# Antibody side chains against a stress-response A/B barrel protein

The target was the stress-response A/B barrel domain-containing protein from Pleosporomycetidae.

Target sequence: MPQIQRLTLFKIPDAADLDQALAAYAKLEANNQKDGKPYILQMKAYKLHEDERSQGYTLAARTVFASLDDMKYYDNDCPAHGELKATVKPLIKGGPPLVLYMDF

Starting antibody Fv, numbered sequentially along each chain: VH: QVQLQQSGPELVKPGASVKISCKASGYTFTSYFMNWVKQRPGQGLEWIGRIFLLNGDTNYSEKFKGKATLTADKSSSTAYMHLSSLTSVDSAVYFCAREIFGESILDIMDYWGQGTSVTVSS VL: DILLTQSPAILSVSPGERVSLSCRASQSVYSDLHWYQQRTNGSPRPLIKYASTLVSGIPSRFSGSGSGTDFTLNINSVESEDIADYFCQQDSGFTDTFGAGTKLELK

Every structure and binding outcome here was predicted by computation, not measured.

## The heavy-chain CDR3 loop

Trial 1 made heavy-chain D107->W; predicted binding was preserved. The aspartate had only grazed target K89, whereas the tryptophan lay against target K89 and P97. However, the antibody shifted, and heavy-chain S31 lost its packing with target N76. The new contact surface may have been offset by that rearrangement. The starting antibody remained the best design so far.

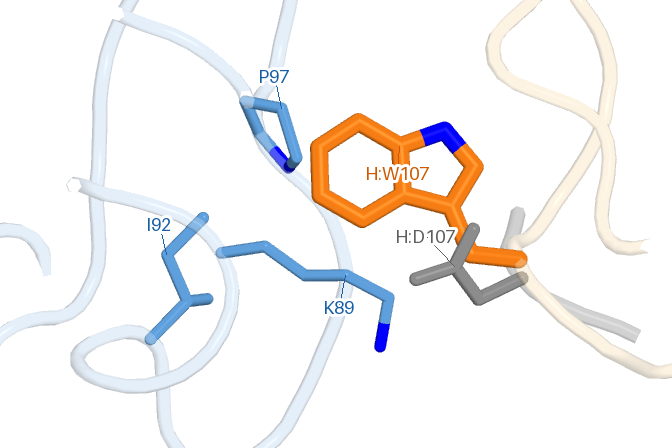
Heavy-chain D107->W near target K89, I92 and P97, with the old side chain gray, the new one orange and target residues blue. Dashes in these pictures mark polar contacts in a single prediction; the text counts only contacts that most of the models share.

In trial 2, heavy-chain F33->Y/F101->A/L106->F was flagged for a large predicted loss of affinity. Heavy-chain F33 had rested on target K89, F101 on target K85 and K89, and L106 on target P96. The variant could not be placed reliably and was dropped. Alanine may have left the lysines' hydrocarbon stems uncovered, but the three effects could not be separated.

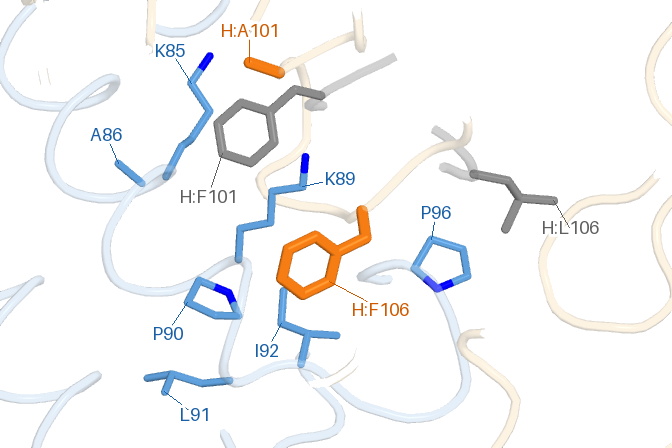
Heavy-chain F101->A/L106->F near target K85, K89 and P96.

In trial 3, binding after heavy-chain F101->E/G102->A/D107->W was predicted to be about the same. The glutamate kept the phenylalanine's contact with target K85 but not K89, while the tryptophan covered target K89, I92 and P97. The alanine merely brushed target N76, where heavy-chain S31 traded packing for a hydrogen bond to the backbone. Coverage of target K89 seemed simply to have changed hands, and the swaps were not kept.

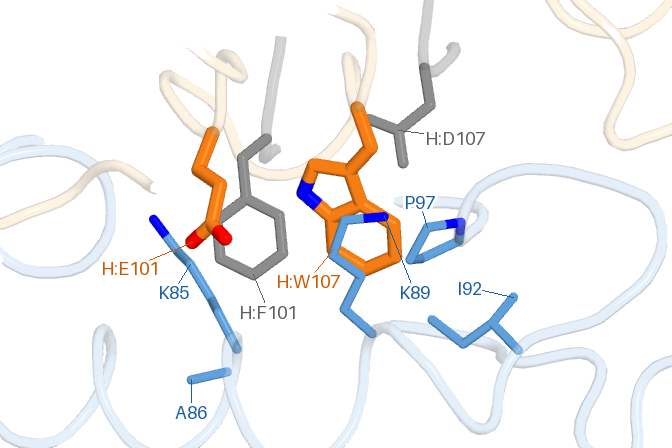
Heavy-chain F101->E/D107->W near target K85, K89, I92 and P97.

## Around the target's glycine and proline loop

In trial 4, the variant with heavy-chain F101->W and light-chain S31->Y/Y50->I was predicted to lose much of its affinity. Light-chain S31 had hydrogen-bonded to the backbone of target G94, and light-chain Y50 had covered target G95 and P96. No dependable complex emerged. Crowding at the serine's site, loss of the tyrosine ring, or the tryptophan's bulk beside target K85 and K89 could each have contributed.

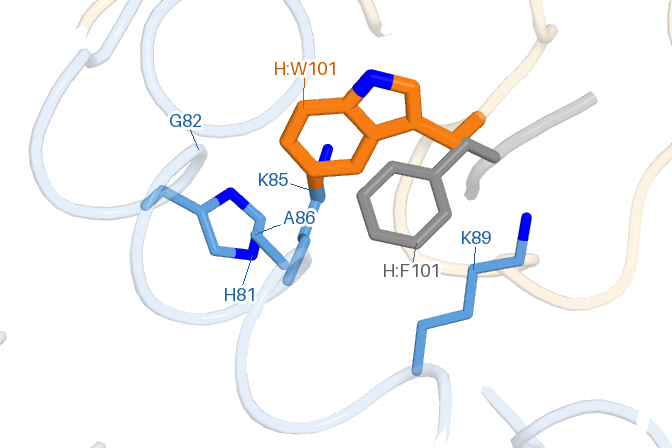
Heavy-chain F101->W near target G82, K85, A86 and K89.

In trial 5, the outcome of light-chain D32->L was a large loss in predicted binding. The aspartate had packed against target K93 and hydrogen-bonded to the backbone of target G94 and G95. Glycines leave their backbone accessible to polar partners, and a leucine side chain cannot form such bonds. The variant had no credible pose, so this single swap suggested that the aspartate anchored the loop.

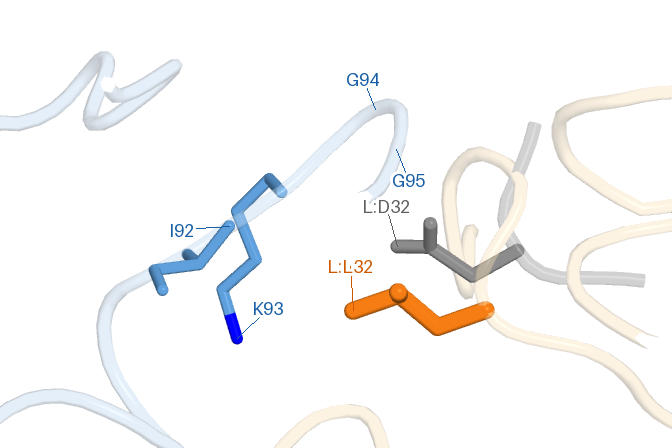
Light-chain D32->L near target K93, G94 and G95.

Trial 6 combined heavy-chain L106->I/D107->W with light-chain S92->I, which raised predicted affinity. The tryptophan again lay on target K89 and P97, and heavy-chain N55 gained a hydrogen bond to target E83. Neither isoleucine touched the target steadily, although the leucine had contacted target P96 and the serine had grazed target K93.

Because the tryptophan alone had been neutral, the gain apparently needed at least one isoleucine. These branched side chains may have shaped their loops, an effect the contacts could not establish. All three swaps were carried forward in the best design so far.

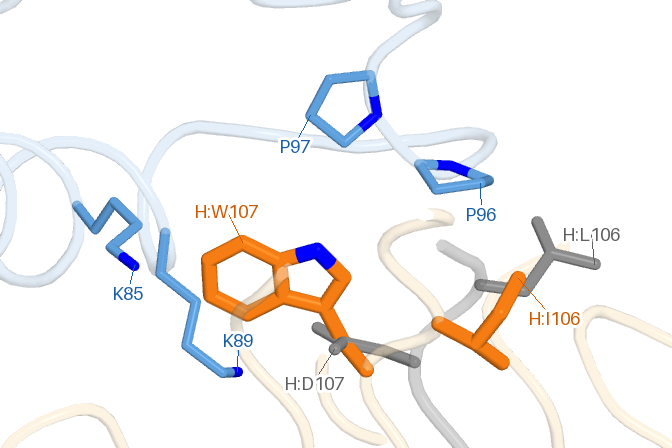
Heavy-chain L106->I/D107->W near target K85, K89, P96 and P97.

## The aromatic residues of both chains

Trial 7 made heavy-chain F52->K and light-chain Y50->N/G93->K; predicted binding fell sharply below that of the best design so far. Heavy-chain F52 had rested on target G82 and A86, light-chain Y50 had covered target G95 and P96, and light-chain G93 had skimmed target P90. Those small or nonpolar residues plausibly suited rings better than polar replacements, although there was no trustworthy pose to confirm it.

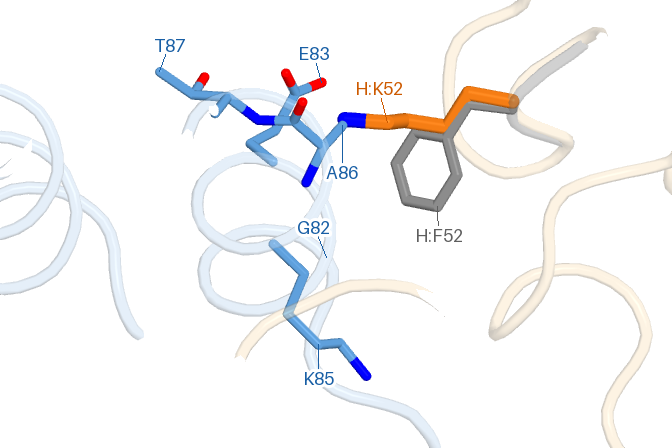
Heavy-chain F52->K near target G82, E83 and A86, with the variant laid onto the earlier design's pose.

In trial 8, heavy-chain I105->N with light-chain Y30->D/F94->L registered a large predicted affinity loss. The tyrosine had contacted target K93 and G94, but the aspartate reached only G94. Nearby, light-chain S31 lost its hydrogen bond to target G94, and light-chain D32 its packing on target K93. The other two swapped positions kept their contacts. This pointed to a loosened hold on the target loop, without isolating the cause.

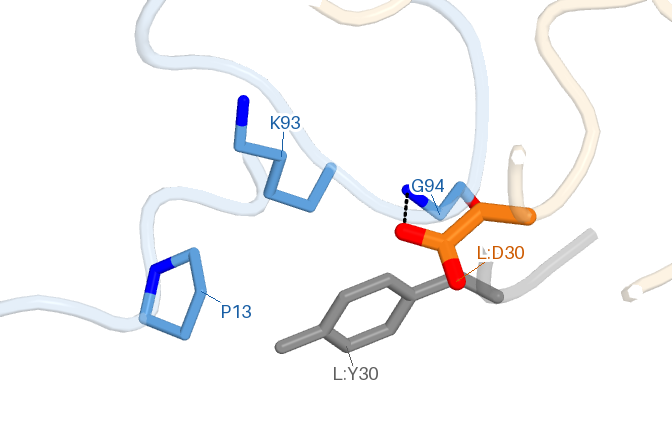
Light-chain Y30->D near target P13, K93 and G94.

In trial 9, binding after heavy-chain F33->Y/F101->E and light-chain F94->K was predicted to be stronger. The glutamate retained packing on target K85 and added a hydrogen bond to it through its own backbone. The tyrosine stayed on target K89 but left A86, and the lysine took over the ring's contact with target P90. Heavy-chain L54 and E103 gained packing on target D77 and N76, respectively, while the bond to target E83 disappeared.

An acidic residue plausibly suited this lysine-bearing helix, but the same glutamate had appeared in neutral trial 3, so it could not take sole credit. The three swaps joined the best design so far.

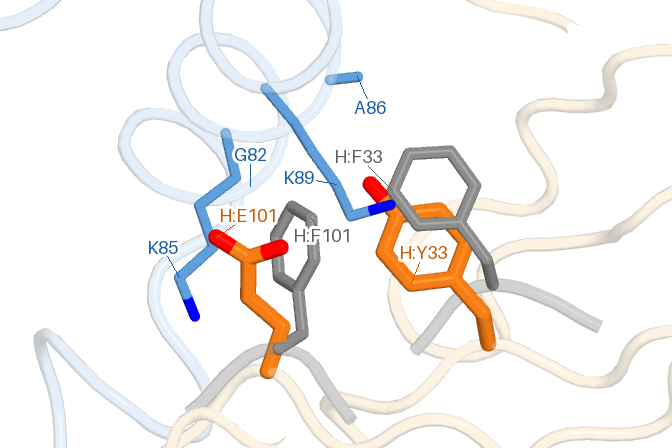
Heavy-chain F33->Y/F101->E near target K85, A86 and K89.

## The heavy-chain CDR1 and CDR2 edge

In trial 10, the variant with heavy-chain S31->Y and light-chain I92->V/G93->K lost predicted affinity. The tyrosine spread across target N76, D77 and G82 and bonded to the backbone of target C78. However, target K85 lost its hydrogen bonds with both heavy-chain S31 and E101, which may have outweighed the added packing. The valine preserved a backbone bond to target K93, which the new lysine scarcely reached.

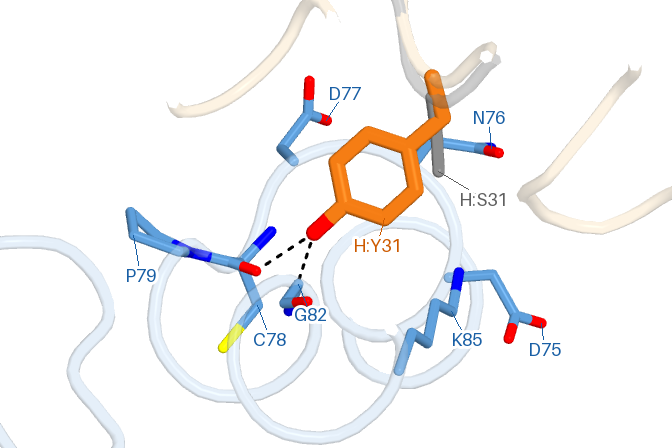
Heavy-chain S31->Y near target N76, D77, C78, G82 and K85.

In trial 11, the outcome of heavy-chain L54->K was a loss in modelled binding. The leucine's packing on target D77 gave way to a hydrogen bond with the backbone of target C78, and heavy-chain F52 lost contact with target K85. The new lysine formed no salt bridge with the nearby aspartate. One hydrogen bond from a flexible side chain apparently did not repay the lost packing.

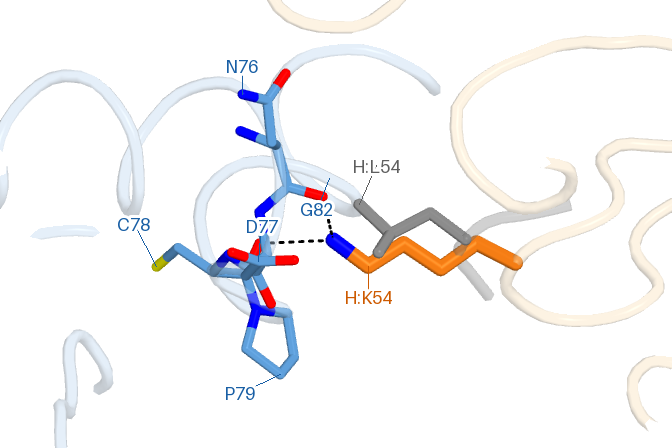
Heavy-chain L54->K near target D77, C78 and P79.

Trial 12 combined heavy-chain N55->K/D57->Y with light-chain I92->S, which lowered predicted affinity. The tyrosine hydrogen-bonded to target E83 and lay against E83 and A86, where the aspartate had hardly made contact. The lysine remained peripheral, and the serine kept the backbone bond to target K93. These contacts did not explain the loss, although undoing the isoleucine from trial 6 may have mattered.

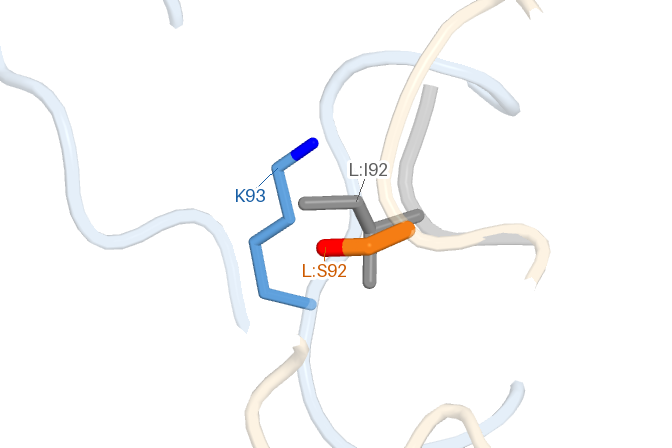
Light-chain I92->S beside target K93.

## Around target K89 and the CDR1 loops

Trial 13 made heavy-chain W107->Q and light-chain Y30->F/D32->Y; predicted binding was greatly diminished, and the antibody found no reliable placement. The tryptophan had spanned target K89, I92, P96 and P97, and light-chain Y30 had contacted target P13 and K93. As in trial 5, the aspartate that bonded to the target's glycines was removed, a likely contributor alongside the loss of the broad indole ring.

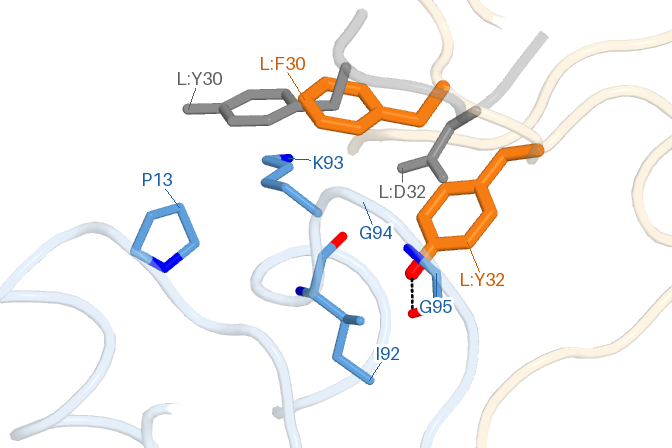
Light-chain Y30->F/D32->Y near target P13, K93, G94 and G95.

In trial 14, heavy-chain S31->T/E99->Y with light-chain G93->D was flagged for a steep drop in computed affinity. Heavy-chain E99 had formed a salt bridge with target K89, whereas the tyrosine made no lasting contact. The pose changed, heavy-chain Y33 left target K89, and the threonine met target D77 instead of N76 and K85. The aspartate only grazed target K93. Losing the charge pair may have let the antibody slide, though that swap was never tested alone.

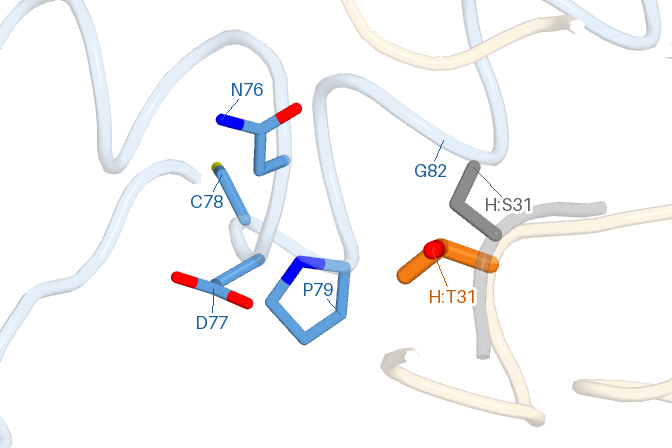
Heavy-chain S31->T near target N76 and D77, with the old binder laid onto the new pose.

In trial 15, binding after heavy-chain F29->S was predicted to be stronger. Both residues packed against target N76, so the contacts offered no explanation. This position usually points into an antibody's own fold, and a smaller residue might have let the loop settle differently. The swap was kept.

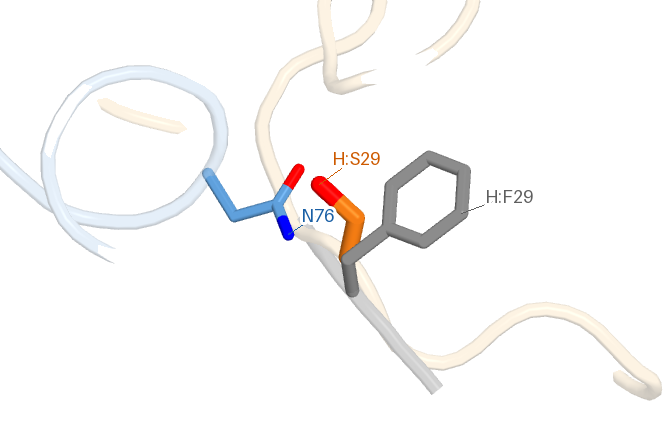
Heavy-chain F29->S beside target N76.

## The whole interface

Trial 15 gave the best design overall, predicted to bind far better than the start. It carried heavy-chain F29->S/F33->Y/F101->E/L106->I/D107->W and light-chain S92->I/F94->K.

Final sequence: VH: QVQLQQSGPELVKPGASVKISCKASGYTSTSYYMNWVKQRPGQGLEWIGRIFLLNGDTNYSEKFKGKATLTADKSSSTAYMHLSSLTSVDSAVYFCAREIEGESIIWIMDYWGQGTSVTVSS VL: DILLTQSPAILSVSPGERVSLSCRASQSVYSDLHWYQQRTNGSPRPLIKYASTLVSGIPSRFSGSGSGTDFTLNINSVESEDIADYFCQQDIGKTDTFGAGTKLELK

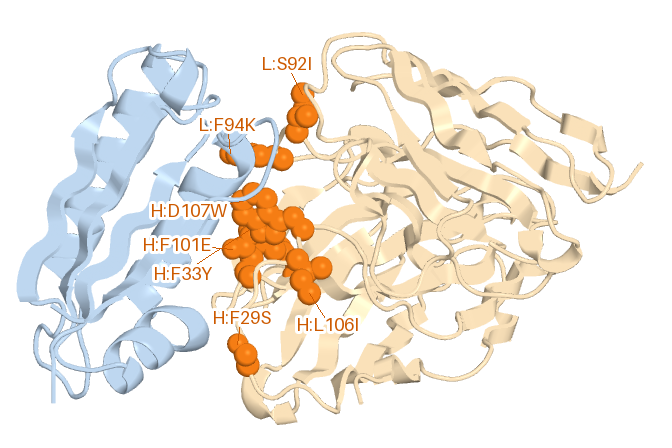
The final complex, with the target pale blue, the binder pale orange and side chains that differ from the start as orange spheres.

Along the target's helices, the predictions favored pairing the lysines with polar groups while covering their stems. Target K89 had the acidic heavy-chain E99 and the rings of Y33 and W107, while target K85 had the small heavy-chain S31 and E101 as hydrogen-bond partners. Hydrophobic heavy-chain F52 and L54 covered target G82 and D77, and serine was preferred to phenylalanine at heavy-chain position 29.

Along the target loop from I92 to P97, the predictions favored short polar side chains for the exposed backbone, most clearly light-chain D32 and probably S31. Around them lay the rings of light-chain Y30 and Y50 and heavy-chain W107, though the evidence for these came from combined swaps.

The predictions disfavored replacing those polar anchors with bulky residues, stripping the rings from the target loop, or putting lysine into the heavy-chain CDR2 positions tried. Extra contacts alone did not ensure better predicted binding, especially when they displaced existing ones.